# Editing an antibody Fv against an acyl carrier protein

The target, an acyl carrier protein from Candidatus Binatus sp.: MTNEAILEKVRSIVAEVSEVEVARVTLESSPTNLEEWDSLAQVNIVLSLEQEFGHQFSPEQIERMVSVEKILEVLTERPA

The starting Fv: VH: EVQLQQSGAELVKPGASVKISCKASGYTFTSYLMNWVKQSRGKSLEWIGYINPANGNTNYNQRFKGKATLTVDKSSSTAYIQLNSLTSEDSAVYYCARVLEPLNFGLAYWGQGTSVTVSS VL: DIVMTQTTSSLSASLGDRVTISCRASQDIYGDLNWYQQKPDGTVKLLLYYADELFSGVPSRFSGSGSGTDYSLTISNLEPEDIATYYCQQSFMLPRTFGGGTKLEIK

Structure prediction before any mutation:
């Protein structure tokens, strides 16, 4: 339940920033298979995720945020 | 036990500023977002914004940008809201509220509220 | 902004009754909905999060349901301490937004 809610937030942010319908955003979505997810969208996705979750990501974490699935891994891996 | 203790009621004149404190205890202050909520007399609750006590980063409801400033003092485990250029529309009860978990944004613990009355 | 609507602003019921309070979101919030109780003295408490999860210490006579845009809070076997105003709130998107509240009175 908690991971599902986090997934829906991530999908919504990616869809909003990339200006696509949320249905097009899947766990496998990435800049390589969703062309609207360009370098500007990537920056804005990271910023929006930081705002939504109230977190600041390290450069190493940002480098790993290369798909919806990888974003979820970054969000859920840390102990508080 | 988590406790949020707010400063006392304020009676102020239009144009003034006030700063409300919210002292946290019973948990690690820097591990949870702190939120602020406004309630005007007879009205619903309005979310003002959050502050991350670990780094001071904030997010404001657009309606309160320029009106409210959120800050923290990590050494005293205290969060603050400053309200500027007060008008009668700012008369309300202001609450601080802590999120349930770092990734669960339900407001699990609430301060007792601080009444601000702006009168001419 | 996501608009949260509680159509019923006040409600009267008898002790022991079952009461349901409705809340509608202006868009899908994927179950990321919280319920709060505000007592007449102004004290606010979390009742439920993620639409149907009971917060610690909340009596089991409180329950939640719903999905998509339509959610509800059910209070079974009303007790005198349930005199309060009940607010729904979405935490799916920023800014967080509350419903208008439903005031419960026991007659």
């Amino acid at each position: 339940m908690t991971n599902e809610a986090i997934l829906e937030k991530v999908r919504s942010i990616v869809a909003e920033v990339s200006e696509v319908e949320v249905a097009r955003v899947t766990l496998e979505s990435s800049p390589t298979n969703l062309e609207e997810w360009d370098s500007l969208a990537q920056v804005n996705i990271v910023l929006s995720l930081e705002q939504e979750f109230g977190h600041q990501f390290s450069p190493e974490q940002i480098e790993r945020m290369v798909s919806v699935e990888k974003i979820l891994e970054v969000l859920t891996e840390r102990p508080a | 036990e988590v406790q949020l203790q707010q400063s006392g009621a304020e009676l102020v004149k239009p144009g003034a500023s006030v700063k409300i404190s919210c002292k946290a205890s019973g948990y690690t202050f820097t591990s949870y977002l702190m939120n602020w909520v406004k309630q005007s007399r007879g009205k619903s609750l309005e979310w003002i914004g959050y502050i991350n006590p670990a780094n001071g980063n904030t997010n404001y409801n657009q309606r309160f940008k320029g009106k409210a400033t959120l800050t923290v003092d990590k050494s005293s485990s205290t969060a603050y809201i400053q309200l500027n250029s007060l008008t009668s529309e700012d008369s309300a009860v202001y609450y601080c509220a802590r999120v349930l978990e770092p990734l669960n944004f339900g407001l699990a613990y609430w301060g007792q509220g601080t009444s601000v009355t702006v009168s001419s | 902004d996501i608009v949260m609507t509680q159509t019923t602003s006040s409600l009267s019921a008898s002790l022991g009754d079952r009461v349901t309070i409705s809340c509608r979101a202006s868009q899908d919030i994927y179950g990321d909905l919280n319920w709060y109780q505000q007592k007449p003295d102004g004290t606010v408490k979390l009742l439920l999060y993620y639409a149907d999860e009971l917060f610690s210490g909340v009596p089991s006579r409180f329950s939640g349901s719903g999905s998509g845009t339509d959610y509800s809070l059910t209070i079974s076997n009303l007790e005198p301490e349930d005199i309060a105003t009940y607010y729904c709130q979405q935490s799916f998107m920023l800014p967080r937004t509350f419903g208008g509240g439903t005031k419960l009175e026991i007659k």

The site spans the target's N-terminal helix, including Glu8 and Lys9, and the helix end and loop from Gln51 to Gln56. Binder residues are marked heavy or light, and numbering runs sequentially along each chain. Every structure and binding outcome here is computed, not measured. Each step is compared with the working design, the best so far.

## Step 1: light S91P and F92Q

Light Ser91 hydrogen-bonds through its backbone to target Lys9, while light Phe92 rests against Glu8, Lys9 and Ser12. What do proline and glutamine do here?

Prediction: A large loss, with no reliable pose. Proline may distort the loop, and glutamine gives up a broad nonpolar face; either could be responsible.

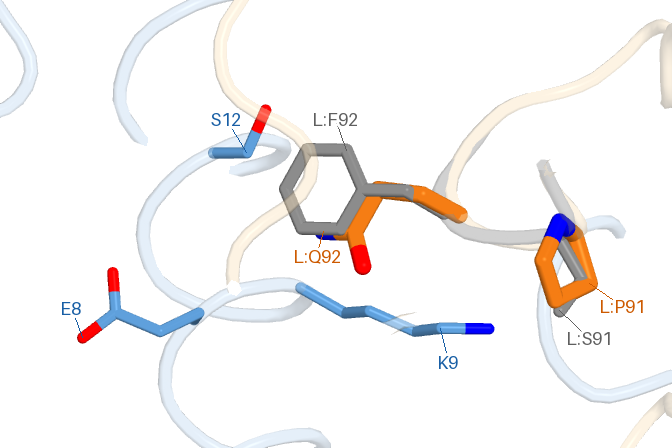
Light S91P and F92Q laid onto the earlier pose near Glu8, Lys9 and Ser12, with old side chains gray, new ones orange and target residues blue. Only one of the repeated predictions is pictured each time, with dashes for its possible hydrogen bonds; a bond that most other predictions lack is treated as absent in the text.

## Step 2: light F55Q and M93F

Light Phe55 has no lasting target contact, and light Met93 only grazes target Glu52. How much do such peripheral positions matter?

Prediction: The variant scores far below the working design and finds no dependable pose. The contacts do not explain why.

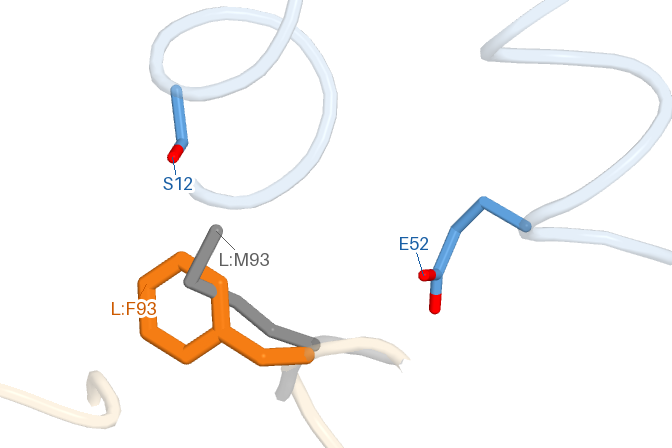
Light M93F laid onto the earlier pose, near target Ser12 and Glu52.

## Step 3: heavy N57S and light S91T

Heavy Asn57 brushes target Gln56, and light Ser91 makes the backbone bond to Lys9. What follows from two conservative edits?

Prediction: This is expected to be a stronger binder, and it becomes the working design. Heavy Ser57 hydrogen-bonds to Gln56 and light Thr91 keeps the Lys9 bond, though heavy Phe105 leaves Lys9. The shorter serine may place its polar group better.

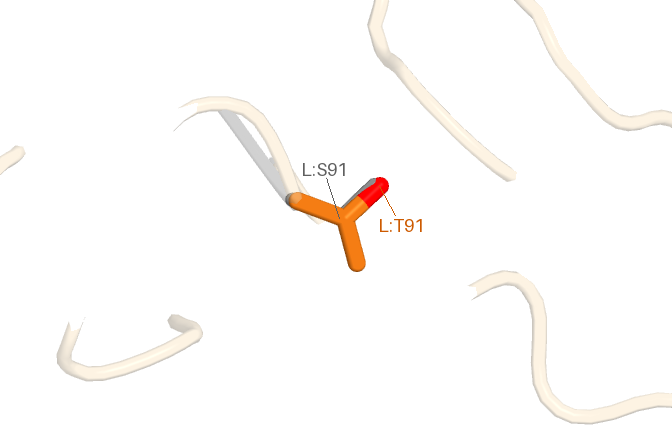
Light S91T, with no target residue close enough to be drawn.

## Step 4: heavy Y50A and light Y50V

Heavy Tyr50 hydrogen-bonds to the backbone of target Gln51 and covers Gly54. Light Tyr50 lies against Met1 and Ala5. Can smaller residues stand in?

Prediction: A much weaker binder is expected. Heavy Ala50 has no stable contact, and light Val50 keeps only Met1. Removing both rings probably leaves gaps.

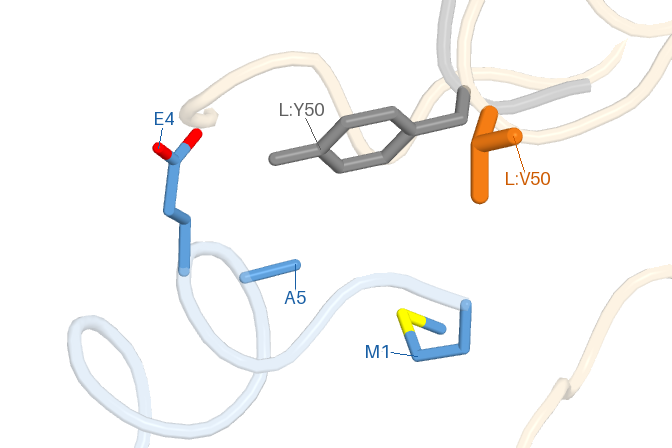
Light Y50V beside target Met1, Glu4 and Ala5.

## Step 5: heavy F105M and light F92Y

Heavy Phe105 meets target Phe53, and light Phe92 spans Glu8, Lys9 and Ser12. How do a flexible chain and an added hydroxyl fare?

Prediction: The pair brings a large loss. Heavy Met105 only skims Glu52 and Phe53, and light Tyr92 retains just Ser12. Both sites may favor phenylalanine's flat, nonpolar shape.

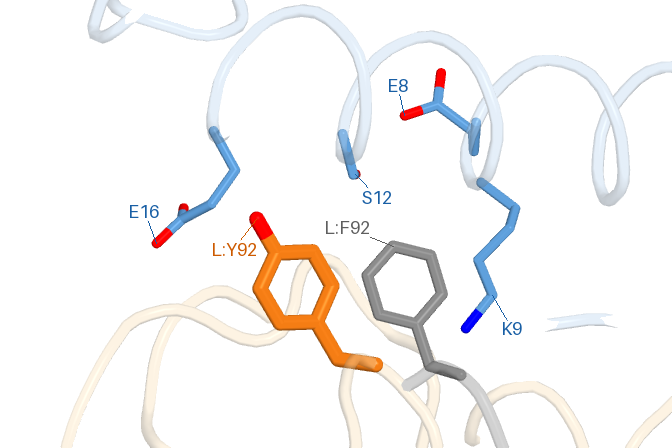
Light F92Y with target Glu8, Lys9, Ser12 and Glu16.

## Step 6: light Y30F and Y50S

Light Tyr30 leans on target Glu8, and light Tyr50 on Met1 and Ala5. What happens when one sheds its hydroxyl and the other its ring?

Prediction: The variant scores above the working design and replaces it. Light Phe30 holds Glu8, light Ser50 hardly reaches Met1, and light Phe92 lets go of Ser12. These contacts do not explain the gain. Still, light Tyr50 appears dispensable, which casts suspicion on the heavy edit in step 4.

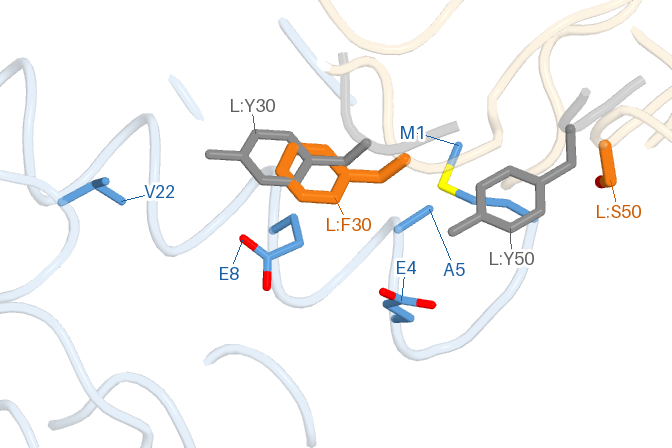
Light Y30F and Y50S with target Met1, Glu4, Ala5, Glu8 and Val22.

## Step 7: heavy Y50H and light S50G

Heavy Tyr50 engages target Gln51 and Gly54, while light Ser50 just grazes Met1. Will histidine and glycine serve?

Prediction: A large loss. Heavy His50 only brushes Gln51 and Gly54, heavy Asn59 loses its bond to Gln51, and light Gly50 has no lasting contact. Histidine is probably too short to replace tyrosine's hydrogen bond.

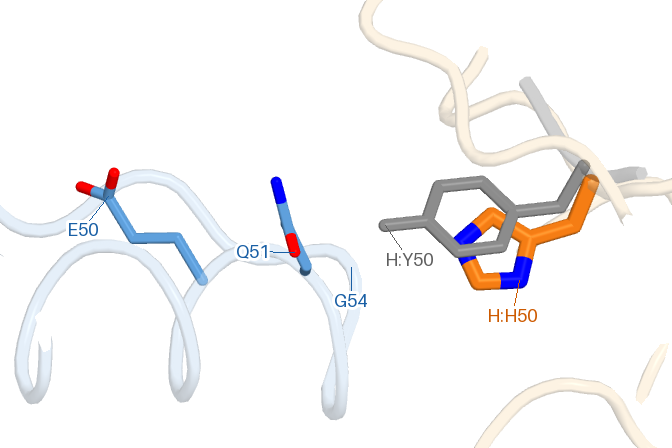
Heavy Y50H near target Glu50, Gln51 and Gly54.

## Step 8: heavy L33H and N55L

Heavy Leu33 sits against target Gly54, and heavy Asn55 hydrogen-bonds to Gln56. What if their polar and nonpolar characters trade places?

Prediction: This is expected to be a far weaker binder. Heavy His33 keeps the Gly54 contact, and both it and heavy Tyr50 gain bonds to that residue's backbone. However, heavy Leu55 merely rests on Gln56, and light Leu94 leaves Gln51. The new bonds may not repay burying histidine and losing the asparagine's bond.

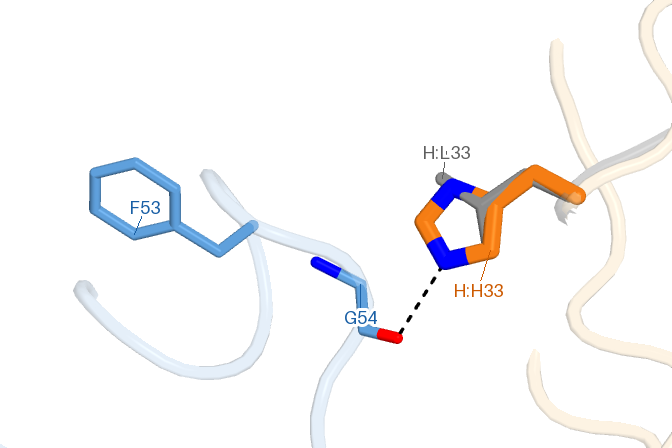
Heavy L33H beside target Phe53 and Gly54.

## Step 9: heavy L33V and light F30L

Heavy Leu33 contacts target Gly54, and light Phe30 contacts Glu8. Are smaller hydrophobic residues enough?

Prediction: The variant falls far below the working design, without a trustworthy pose. Reach and shape may matter as much as hydrophobicity.

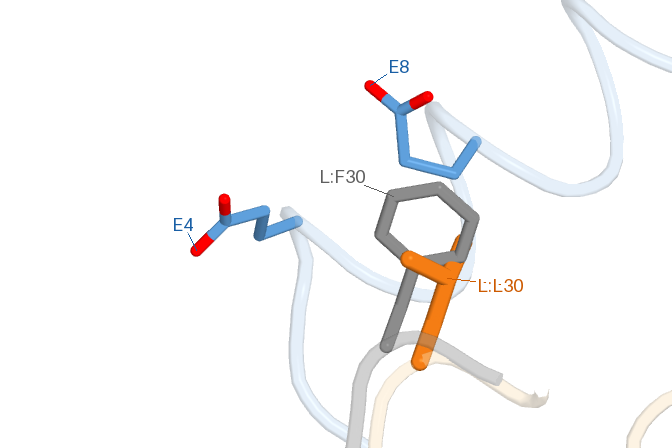
Light F30L near target Glu4 and Glu8.

## Step 10: heavy T58I and light D32Q

Heavy Thr58 scarcely meets target Gln51, while light Asp32 forms a salt bridge with Lys9. What do isoleucine and a neutral amide bring?

Prediction: A large loss, and the pose is uncertain. Removing the charge that pairs with Lys9 is a plausible cause, though it is not isolated.

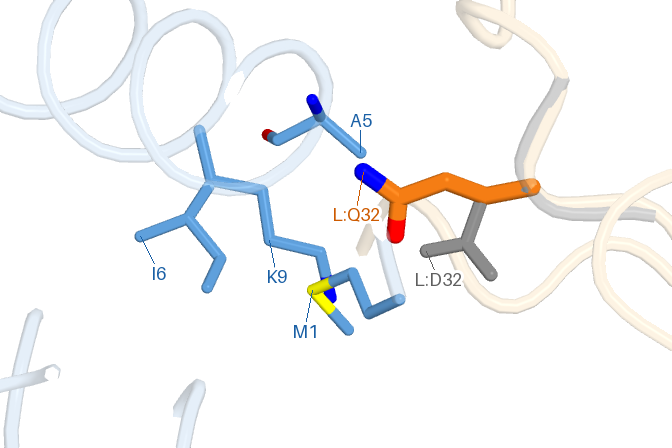
Light D32Q laid onto the earlier pose, with target Met1, Ala5, Ile6 and Lys9.

## Step 11: heavy F105L and light F92N

Heavy Phe105 now lies against target Met1 and Phe53, and light Phe92 against Glu8 and Lys9. Can leucine and asparagine take over?

Prediction: A much weaker binder is expected, with no settled pose. As in step 5, at least one phenylalanine seems hard to replace.

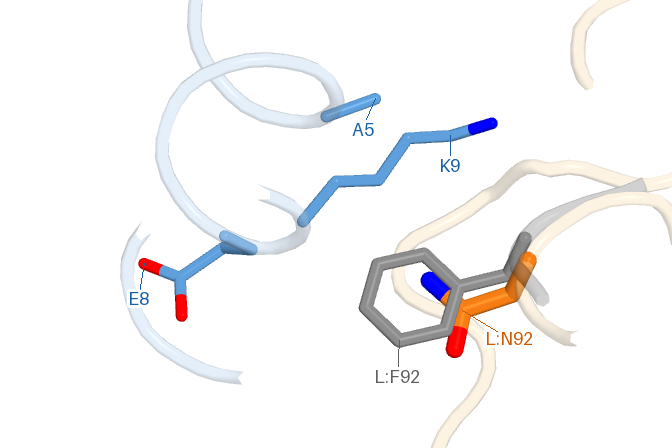
Light F92N laid onto the earlier pose, near target Ala5, Glu8 and Lys9.

## Step 12: heavy A54E and P102R

Heavy Ala54 has no persistent contact, and heavy Pro102 lightly touches target Phe53. What comes of adding charges here?

Prediction: A gain, and both edits enter the working design. Heavy Arg102 hydrogen-bonds to the backbones of Leu75 and Glu77, while heavy Glu54 stays unengaged. Arginine's long, positive side chain suits the exposed carbonyls at a helix's end, making it the likelier contributor.

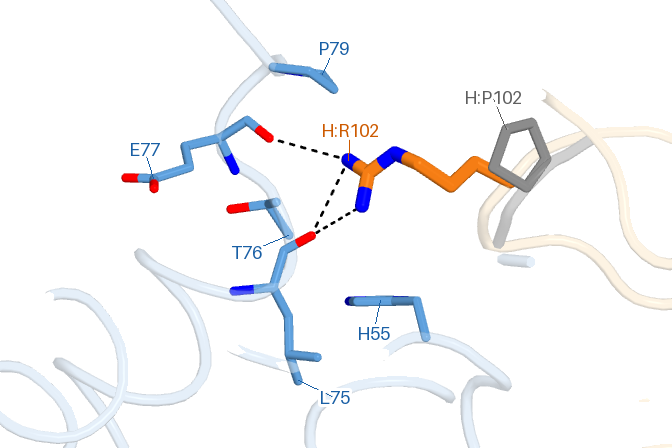
Heavy P102R with target His55, Leu75, Thr76, Glu77 and Pro79.

## Step 13: heavy F105Y and light R96K

Heavy Phe105 contacts target Met1 and Phe53. Light Arg96, though close to the like-charged Lys9, forms a salt bridge with Glu52 and bonds to its backbone. Are close relatives interchangeable?

Prediction: The variant scores far below the working design. Heavy Tyr105 keeps both contacts and adds a bond to the Phe53 backbone, but light Lys96 disengages. Heavy Ser57 loses Gln56, and heavy Asn59 and light Leu94 lose Gln51. Lysine probably cannot reproduce arginine's forked grip.

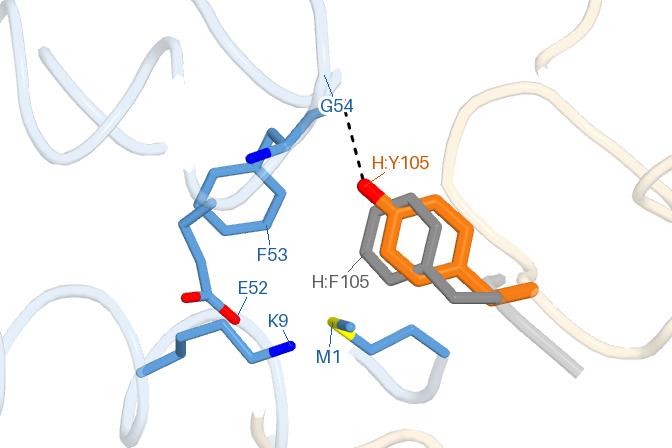
Heavy F105Y among target Met1, Lys9, Glu52, Phe53 and Gly54.

## Step 14: heavy Y50H and light L94E

Heavy Tyr50 bonds to target Gln51 and covers Gly54; light Leu94 also lies against Gln51. How does histidine fare alongside a glutamate?

Prediction: The loss is large. Heavy His50 only grazes Gln51, and light Glu94 sits near Glu52, probably repelling it. Heavy Thr58 and Asn59 gain contacts with Gln51, and light Phe30 with Thr2, but the bonds to Gln56 and the Glu52 backbone disappear.

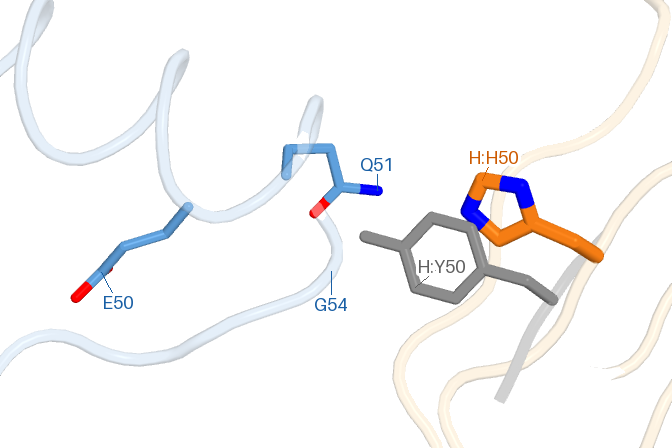
Heavy Y50H with target Glu50, Gln51 and Gly54.

## Step 15: light F30Y and D32N

Light Phe30 rests on target Glu8, and light Asp32 pairs with Lys9. What happens with tyrosine restored and the acid turned into its amide?

Prediction: This is expected to be a far weaker binder, with no reliable pose. Earlier designs accommodated light Tyr30, so the missing charge is the likelier cause, echoing step 10.

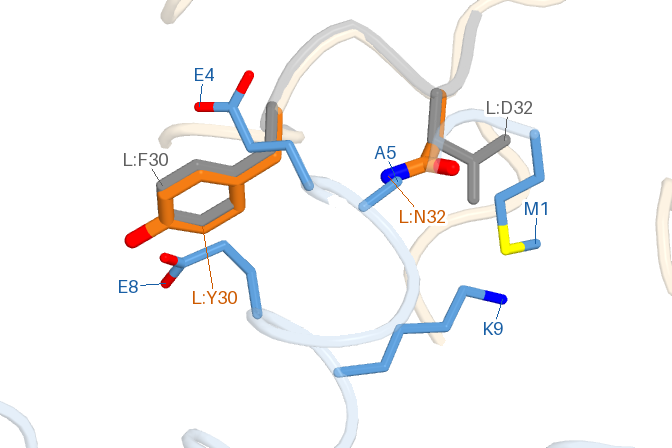
Light F30Y and D32N laid onto the earlier pose, near target Met1, Glu4, Ala5, Glu8 and Lys9.

## Step 16: heavy T58G and light R96L

Heavy Thr58 brushes target Gln51, and light Arg96 holds Glu52 close to Lys9. What do glycine and an uncharged leucine change?

Prediction: The variant scores below the working design. Heavy Gly58 still brushes Gln51, but light Leu96 makes no steady contact. Lys9 loses light Asp32 and Thr91, bonding instead to light Phe92's backbone, and heavy Leu103 leaves Ile6. Light Phe30 and Asp32 pick up Ala5 and Met1, respectively. Arginine's hold on Glu52 seems worth the nearby like charge.

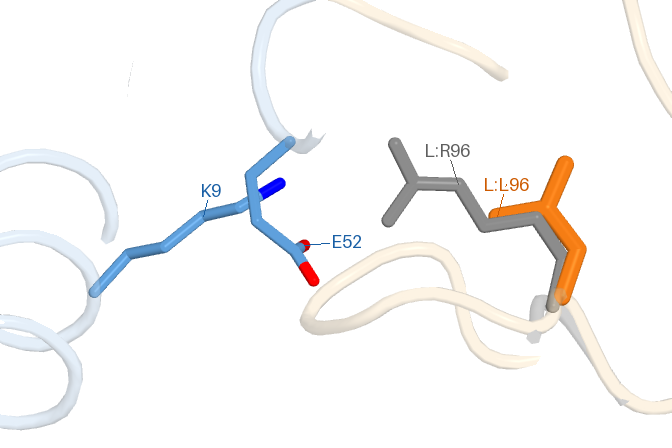
Light R96L near target Lys9 and Glu52.

## The final design

The best design comes from step 12 and carries heavy A54E, N57S and P102R with light Y30F, Y50S and S91T. It has a confidently modelled interface and is expected to be a much stronger binder than the start.

Its sequence: VH: EVQLQQSGAELVKPGASVKISCKASGYTFTSYLMNWVKQSRGKSLEWIGYINPENGSTNYNQRFKGKATLTVDKSSSTAYIQLNSLTSEDSAVYYCARVLERLNFGLAYWGQGTSVTVSS VL: DIVMTQTTSSLSASLGDRVTISCRASQDIFGDLNWYQQKPDGTVKLLLYSADELFSGVPSRFSGSGSGTDYSLTISNLEPEDIATYYCQQTFMLPRTFGGGTKLEIK

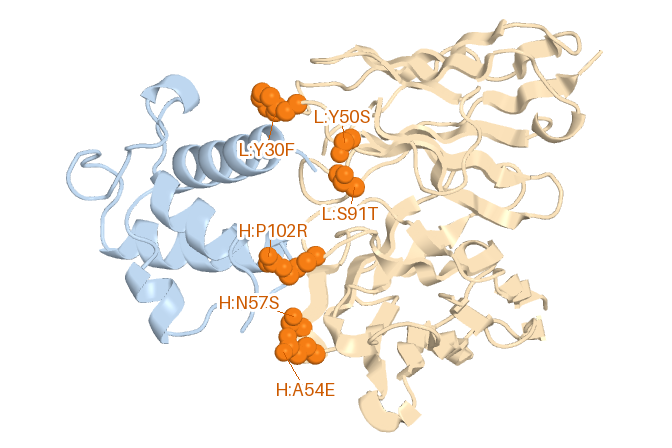
The final complex, with the target pale blue, the binder pale orange and side chains that differ from the start as orange spheres.

## What this target wants

Because edits came in pairs, preferences at single positions remain inferences. Along the target's first helix, the predictions favor an acid at light 32 for Lys9, aromatic rings at light 30 and 92 against Glu8, and a backbone bond from light 91 to Lys9. Target Glu52 is best served by arginine at light 96, and Phe53 by nonpolar heavy Leu103 and Phe105.

Around target Gln51 and Gly54, they favor heavy Tyr50's long reach, with leucines at heavy 33 and light 94. Small polar residues at heavy 52, 55, 57 and 59 supply hydrogen bonds from Gln51 to Gln56, and heavy Arg102 extends the interface to the Leu75 and Glu77 backbones.

The predictions argue against neutralizing light Asp32, replacing light Arg96, shortening heavy Tyr50 or placing an acid beside target Glu52. Even close substitutes for the central phenylalanines appear risky, whereas light 50 can do without its ring.